The starting design was a nanobody modelled against a zinc finger CGNR domain-containing protein from an unclassified Curtobacterium. Both chains are numbered sequentially here, without an antibody numbering scheme.

Target sequence: MLEGTATTRYEANPAPGDLALLQDLVNTVSVGPGADLLGSTDSATTWLASIGTGTGAGVDVDSLERLRRLRTAIRRLLGDGPAEHHQPVDLALRLRLDDDGITVPHDGGDFIEAKVAVALLEGRATGALSRLKLCANPDCQVAFFDQSKNGAGKWHSSARCGNAARVRAHRDRTISRTDTNSSTS

Starting nanobody: QVQLQESGGGLVQAGGSLRLSCAASGSIFSSFPMGWYRQAPGKQRELLASISYLGLKEYADSVKDRFTISRDNAKNTVYLQINSLKPEDTAVYYCNSDILDEDGEVGDYWGQGTQVTVSS

Structure prediction before any mutation:
């Protein structure tokens, strides 16, 4: 499996194949701890190197802004955010048809955008995209690949985020029972 | 339970061709991009070609004119046609894929490899 620095810093279940890029792009920022790896052209260049996109060229300002917009759009796709007031994002994908079949050329400044588009299409076609999720803990929202048998996992870490949610739910039930018993409103 | 098995290697004279196969077996929900690698003795493993579920192909520059990858999703099998073989193509050839099984488990799977030997 491909290991990117953004995802491995959270110890989240890695997504397989093409989906690893989507996951790692999304995990360049989170609500939780860790710097925004797309915070500057330098940090974005370091992040691209960690995922093995071998151009060697640095990330310029326009590419950085495209990566940030893509990250935001993908997070909305994976989450339960409001859909009503967001702008659509168009993805460009250039395909080459030749006697060998279909390829994605590696030249040009939008190579990562093309790989994101491919990952979305492949993830939808295989059905595996539905297992790429944001952690349901609102203080976390790390992207993880749901490896549960029924595909109903909610947490990138059951130990950390699942336990925190159970503790909050127990406390809220306790507080509600106490408020109900003593409340006169 | 998921396994990758390569076949089709052997001894061939320079200029010759071989067709390598890699079959994935077991309880497979989704197969992801499948790749071919090779490793010569004392060298690091080298990615040669990959093909996505939808058939998108990528090749290393060193082989793009001589090697052709293809896949048959109904058989969970990927093929590598290797033409115009040179003695420096002598290596063990491996296939690799991430596979999501029907229990939701994801693994990074490698075959055992198939030897290709090119005589001058």
């Amino acid at each position: 499996m491909l290991e990117g620095t953004a995802t491995t810093r959270y110890e989240a279940n890695p997504a397989p194949g093409d989906l690893a890029l989507l996951q790692d792009l999304v995990n360049t920022v989170s609500v939780g701890p860790g710097a925004d790896l797309l915070g500057s052209t330098d940090s974005a260049t370091t992040w691209l190197a960690s995922i093995g996109t071998g151009t060697g060229a640095g990330v310029d300002v326009d590419s950085l802004e495209r990566l940030r917009r893509l990250r935001t759009a993908i997070r909305r796709l994976l989450g339960d955010g409001p859909a009503e007031h967001h702008q659509p994002v168009d993805l460009a994908l250039r395909l080459r048809l030749d006697d060998d079949g279909i390829t994605v050329p590696h030249d040009g400044g939008d190579f990562i955008e093309a790989k994101v588009a491919v990952a979305l299409l492949e993830g939808r076609a295989t059905g595996a995209l539905s297992r790429l999720k944001l952690c349901a803990n609102p203080d976390c929202q790390v992207a993880f690949f749901d490896q549960s048998k029924n595909g109903a996992g909610k947490w990138h870490s059951s130990a950390r985020c699942g336990n925190a949610a159970r503790v909050r739910a127990h406390r809220d039930r306790t507080i509600s029972r106490t408020d109900t018993n003593s409340s006169t409103s | 339970q998921v396994q990758l098995q390569e076949s089709g290697g052997g001894l061939v004279q320079a200029g010759g061709s071989l067709r390598l196969s890699c079959a994935a077996s077991g309880s497979i929900f989704s197969s992801f991009p499948m790749g071919w690698y090779r490793q010569a003795p004392g060298k690091q493993r080298e990615l040669l070609a990959s093909i996505s579920y939808l058939g998108l192909k990528e090749y290393a520059d060193s082989v793009k004119d001589r090697f052709t990858i293809s896949r048959d999703n109904a058989k969970n099998t990927v093929y590598l046609q290797i033409n115009s073989l040179k003695p420096e193509d002598t290596a063990v050839y491996y296939c690799n894929s991430d596979i999501l099984d029907e229990d939701g488990e994801v693994g990074d799977y490698w075959g055992q490899g198939t030897q290709v030997t090119v005589s001058s």

Every structure and binding effect described here is a computed estimate that experiments would have to confirm.

The nanobody sat with all three CDRs on the target. In CDR1, Ser30 hydrogen-bonded to the backbone of target Thr126, and Phe32 lay against target Pro16, Gly17 and Ala128. CDR2 ran along a target helix, where the Ser52 side chain and the backbones of Tyr53 and Leu54 hydrogen-bonded to target Glu122, then continued to the target loop around Asp100 and Ile102. CDR3 covered another patch, formed by target Pro16, Arg131, Phe145 and Lys149. Each design was made from the best so far, the incumbent, and compared with it.

The first design combined Ser52Thr and Leu54Phe in CDR2. Ser52 had hydrogen-bonded to target Glu122, and Leu54 had rested on target Leu121, Glu122 and Ala125. The pair was predicted to be neutral, so the starting design remained the incumbent. Both new residues kept their predecessors' contacts, although binder Asp103 lost its salt bridge to target Lys149. Threonine preserves the hydroxyl and phenylalanine the hydrophobic character, which probably explains the tolerance.

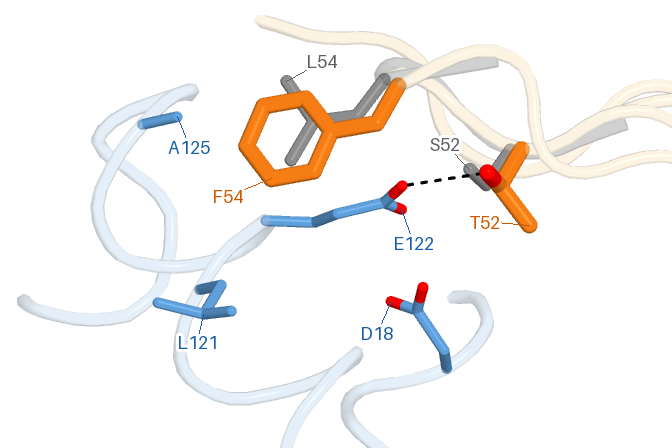
Ser52Thr and Leu54Phe near target Leu121, Glu122 and Ala125, with old side chains in gray, new ones in orange and target residues in blue. These views use one predicted model apiece and draw its polar contacts as dashes; a bond that most other predictions lack is treated as absent in the text.

Leu100Met and Glu105Lys came together in CDR3. Leu100 had packed against target Arg131 and Phe145, while Glu105 only grazed target Gln147. This design outperformed the incumbent in silico and took its place. Met100 kept the same partners and Lys105 stayed peripheral, but binder Val106 gained a backbone hydrogen bond to Gln147. Flexible methionine may fit the aromatic ring better, or the charge reversal may have settled the loop; the two contributions could not be separated.

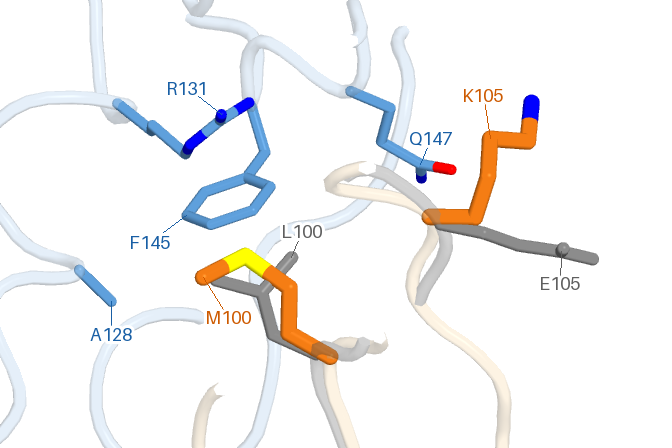
Leu100Met and Glu105Lys with target Ala128, Arg131, Phe145 and Gln147.

Ser52Asp was paired with Tyr59Asn. In the incumbent, Ser52 bonded to target Glu122, and Tyr59 both packed against and hydrogen-bonded to target Asp100. By the model, the result was far less likely to bind, and no reliable pose emerged. A carboxylate beside Glu122 would be expected to repel it, though shortening residue 59 could also have contributed.

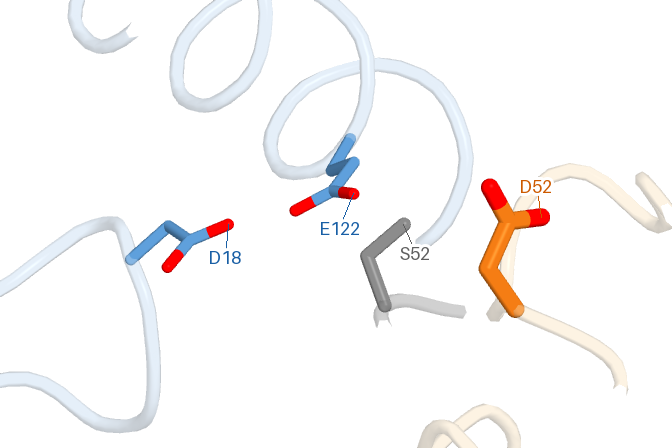
Ser52Asp beside target Asp18 and Glu122.

Another CDR2 design carried Tyr53Asp and Gly55Ala. Tyr53 had covered target Ala125 and Thr126 while its backbone bonded to Glu122; Gly55 had only brushed target Ile102. The predicted effect was strongly negative, and the nanobody could not be placed with confidence. Aspartate removes a broad packing surface and brings negative charge toward an acidic helix, while alanine may restrict a turn that needs glycine. Either could have been responsible.

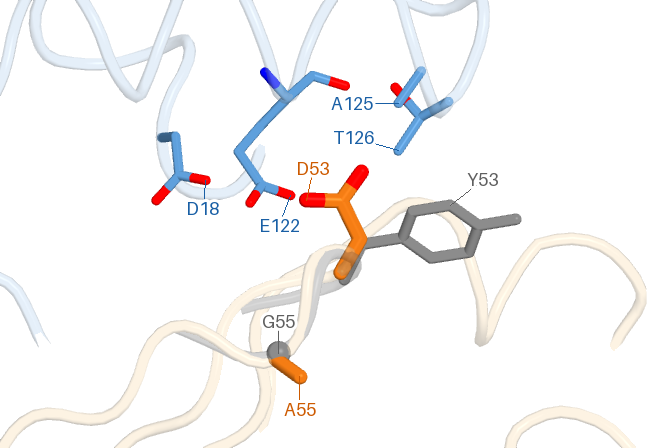
Tyr53Asp and Gly55Ala laid onto the earlier design's pose, with target Asp18, Glu122, Ala125 and Thr126.

Ser30Thr and Lys57Tyr altered both CDR1 and CDR2. Ser30 had bonded to the backbone of target Thr126. Lys57 had formed a salt bridge with target Asp100, a hydrogen bond to its backbone, and a backbone-to-backbone bond with target Ile102. The combination was superior by the score and became the incumbent. Thr30 now packed against Thr126, and Tyr57 spread over the target loop from Asp100 to Thr103, bonding to the backbone of Gly101. The ring's broad contact plausibly outweighed an exposed salt bridge, though Thr30 may share the credit.

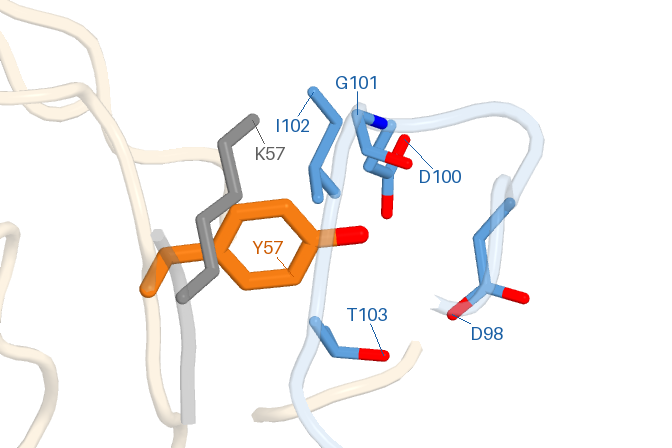
Ser30Thr and Lys57Tyr were made together, and this view shows Lys57Tyr with target Asp98, Asp100, Gly101, Ile102 and Thr103.

Gly55Arg was tested alone, at the CDR2 position that lay just within reach of target Ile102. It underperformed badly in silico. Arginine made no more contact than glycine had, and binder Tyr57 even gained a backbone bond to Ile102, so the contacts did not explain the loss. The turn may require a backbone conformation that glycine adopts most easily, which would also fit the earlier design containing Ala55.

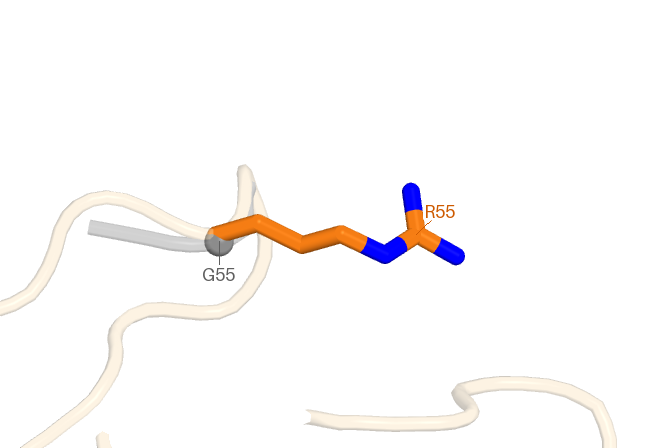
Gly55Arg, with no target residue close enough to be drawn.

Val106Phe enlarged a CDR3 residue that had nestled against target Pro16, Phe145 and Gln147 and bonded to Gln147 through its backbone. The replacement was predicted to be severely deleterious, leaving no dependable pose. The space that held a compact valine was probably too small for an aromatic ring.

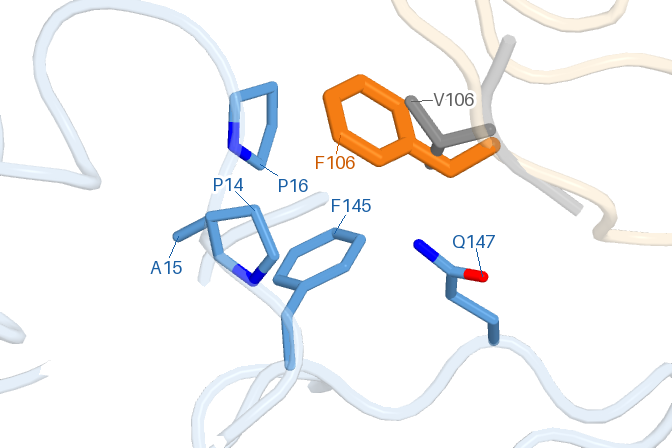
Val106Phe among target Pro14, Ala15, Pro16, Phe145 and Gln147.

Asp98Tyr replaced a binder residue whose only contact in the incumbent was with target Pro16. The design was inferior by the score. Tyr98 found no consistent partner, and binder Val106 no longer packed against target Gln147. Although aromatic rings often stack well on proline, this one apparently could not settle there and may have disturbed CDR3.

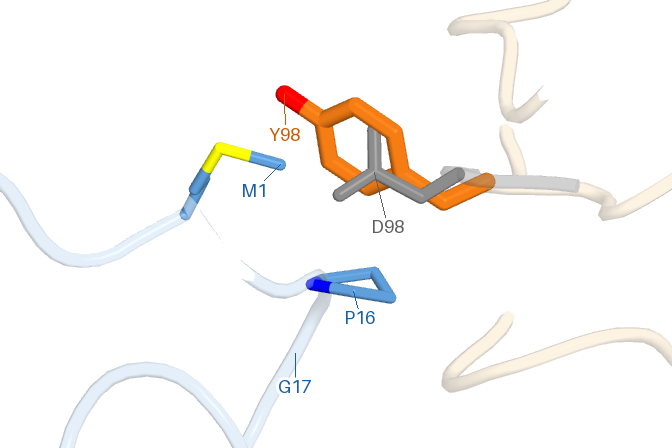
Asp98Tyr near target Met1, Pro16 and Gly17.

Val106Thr exchanged a methyl group for a hydroxyl in the binder side chain lying against target Pro16, Phe145 and Gln147. The model made this design less likely to bind. Thr106 still touched Pro16 and Phe145 and hydrogen-bonded to Gln147, but no longer packed against it. Since the shape hardly changed, the likely cost was placing a polar group on a nonpolar surface. Together with the phenylalanine result, this suggested a site selective for both size and hydrophobicity.

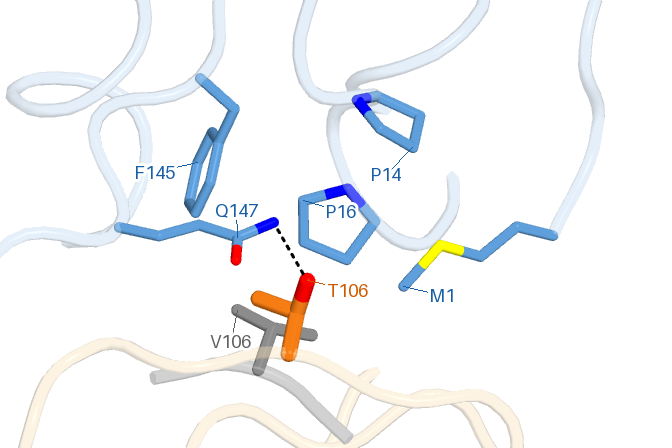
Val106Thr with target Met1, Pro14, Pro16, Phe145 and Gln147.

Met100Gln put an amide where the binder's methionine had packed against target Arg131 and Phe145. The predicted effect was negative. Gln100 retained Phe145 but lost Arg131, and new bonds between binder Asp103 and target Lys149, including a salt bridge, did not compensate. Leucine and methionine had each reached both partners, so this position seemed to need a nonpolar side chain.

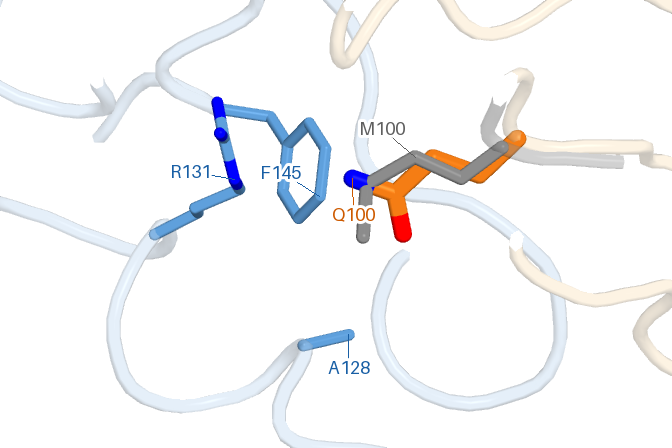
Met100Gln near target Ala128, Arg131 and Phe145.

Leu56Ile moved the branch point of a CDR2 side chain that had contacted target Ile102, Val104 and Val118. It was predicted to be neutral and was not carried forward. Ile56 kept both valines and traded Ile102 for Thr103, while neighboring binder Tyr57 exchanged its bond to target Gly101 for a backbone bond to Ile102. This hydrophobic patch appeared to accept either aliphatic shape.

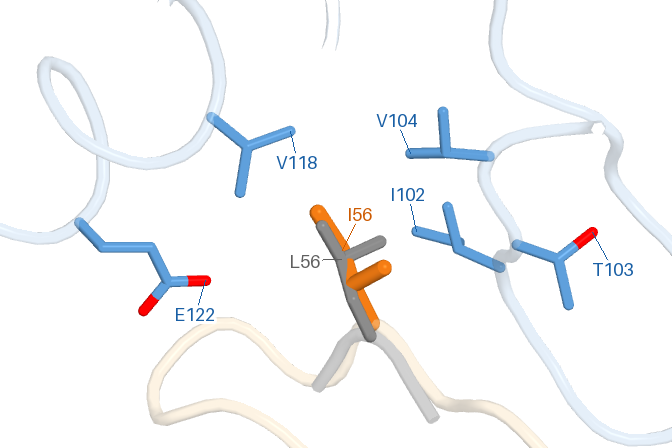
Leu56Ile against target Ile102, Thr103, Val104, Val118 and Glu122.

Ser52Met and Tyr53Arg changed adjacent binder residues, the serine that bonded to target Glu122 and the tyrosine that covered target Ala125 and Thr126. In silico, this design underperformed by a wide margin. Met52 touched target Asp18, Val118, Ala119 and Glu122 but lacked the hydrogen bond. Arg53 kept its backbone bond to Glu122, yet formed no salt bridge and left Ala125 and Thr126. Binder Leu54, Leu56 and Tyr57 also lost contacts, suggesting that the long side chains had shifted CDR2 out of its fit.

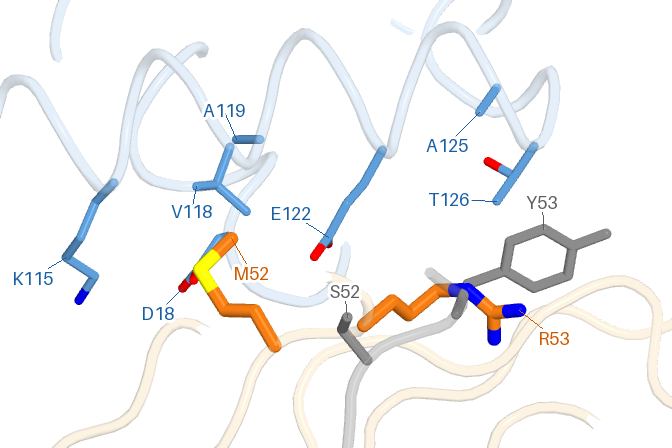
Ser52Met and Tyr53Arg with target Asp18, Val118, Ala119, Glu122, Ala125 and Thr126.

Phe32Glu and Tyr53Met replaced two of the binder's aromatic residues. Phe32 had lain on target Pro16 and Ala128, and Tyr53 on target Ala125 and Thr126. The pair was predicted to be highly deleterious, and no trustworthy pose was found. Burying glutamate against proline and alanine would be costly, and methionine lacks tyrosine's flat face, but neither replacement was examined alone.

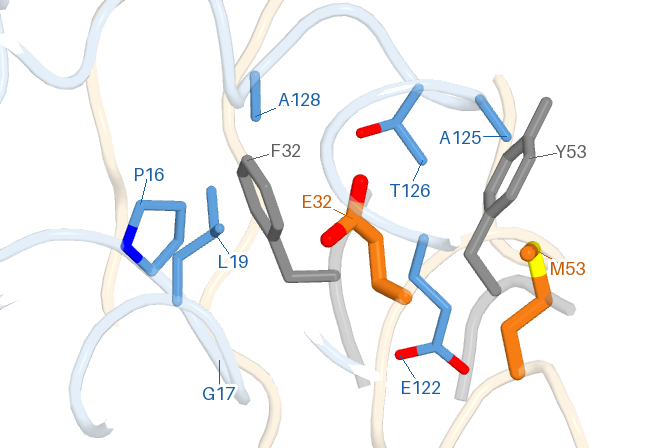
Phe32Glu and Tyr53Met near target Pro16, Gly17, Leu19, Glu122, Ala125, Thr126 and Ala128.

Leu54Ile and Leu56Asp acted on the CDR2 leucines, which had packed against target Leu121, Glu122 and Ala125 and against target Ile102, Val104 and Val118, respectively. The design was far inferior by the score. The nanobody adopted a different pose, with Ile54 at target Ala12, Asn13 and Ser157 and Asp56 bonded to the backbone of target Ser158. A charge on the hydrophobic patch was the likelier cause, although branching near the backbone at position 54 may also have mattered.

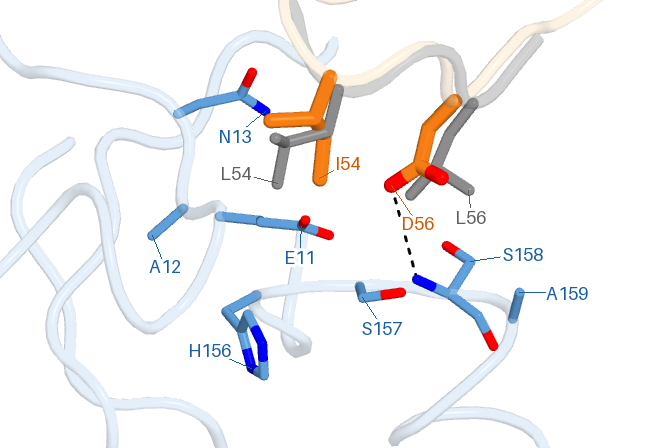
Leu54Ile and Leu56Asp, with the earlier binder laid onto this design's pose, near target Glu11 to Asn13 and His156 to Ala159.

Asp98Glu added a methylene group to the binder acid resting on target Pro16. By the model, this design was more likely to bind, and it became the incumbent. Glu98 kept Pro16 and hydrogen-bonded to the backbone of target Gly17. Aspartate had made that bond in the starting design but no longer did in the preceding incumbent, so the longer side chain probably reached it more comfortably.

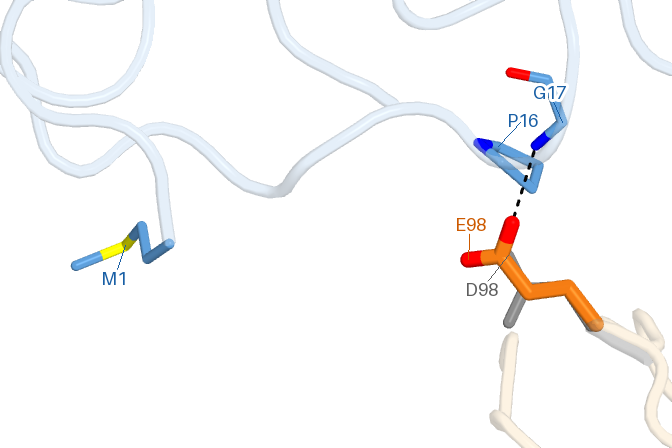
Asp98Glu beside target Met1, Pro16 and Gly17.

Tyr53His was combined with Asp103Ser. Binder Tyr53 had packed against target Ala125 and Thr126, and binder Asp103 against target Lys149. The predicted effect was large and negative. His53 kept the tyrosine's contacts, including the backbone bond to target Glu122, whereas Ser103 only skimmed target Gln147, Ser148 and Lys149. Losing the acid near Lys149 may have hurt, as may the smaller, more polar ring, but the contacts alone hardly accounted for so large a drop.

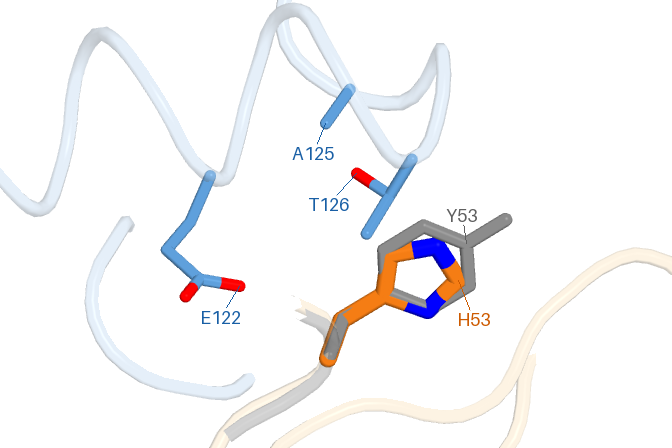
Tyr53His beside target Glu122, Ala125 and Thr126.

Glu98Val shortened the binder side chain that had packed against target Pro16 and bonded to the backbone of Gly17. This design fell far below the incumbent in silico. Val98 still touched Pro16 but could not form the hydrogen bond. Across aspartate, tyrosine, glutamate and valine, the simplest reading was that this position favored a carboxylate, ideally one that readily reached Gly17.

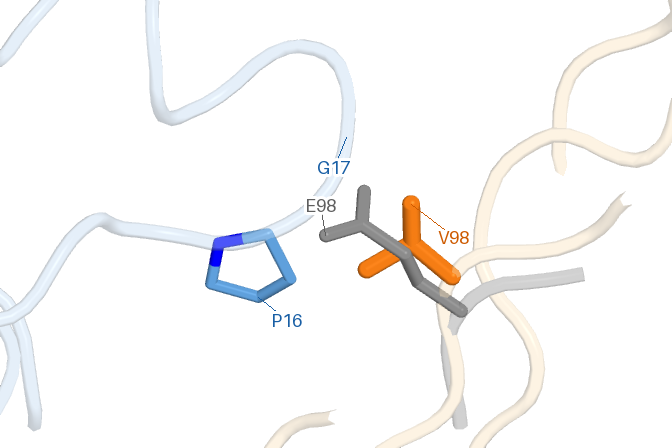
Glu98Val next to target Pro16 and Gly17.

The best design overall was the one that introduced Glu98. It carried Ser30Thr, Lys57Tyr, Asp98Glu, Leu100Met and Glu105Lys, had a confidently modelled interface, and far outperformed the starting design in silico.

Final nanobody: QVQLQESGGGLVQAGGSLRLSCAASGSIFTSFPMGWYRQAPGKQRELLASISYLGLYEYADSVKDRFTISRDNAKNTVYLQINSLKPEDTAVYYCNSEIMDEDGKVGDYWGQGTQVTVSS

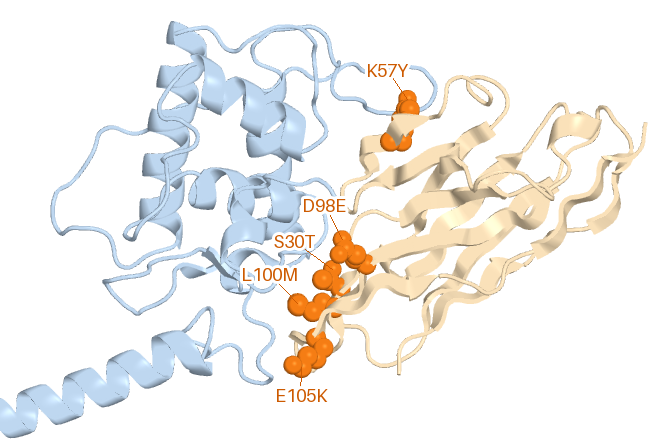
The whole final complex, with the target in pale blue, the binder in pale orange and side chains that differ from the start as orange spheres.

On the target helix, the predictions favored a small hydroxyl residue at binder position 52, facing Glu122, with the backbones of positions 53 and 54 bonding to the same glutamate. They favored tyrosine at 53, leucine or phenylalanine at 54, glycine at 55 and an aliphatic residue at 56 against target Val118. Tyr57 suited the target loop from Asp100 to Thr103, while Thr30 and Phe32 covered the surface around target Thr126, Ala128 and Pro16. Of these preferences, only those at 55 and 56 were tested by single replacements.

In CDR3, the predictions favored glutamate at 98 to reach the backbone of target Gly17, a nonpolar residue such as methionine at 100 against target Arg131 and Phe145, and a compact valine at 106 between target Pro16 and Phe145. Keeping Asp103 near target Lys149 was the safer choice. The model disfavored designs that put acids near target Glu122, polar or charged groups on the hydrophobic patches, bulk at binder positions 52, 55, 98 or 106, or a nonpolar side chain in place of Glu98.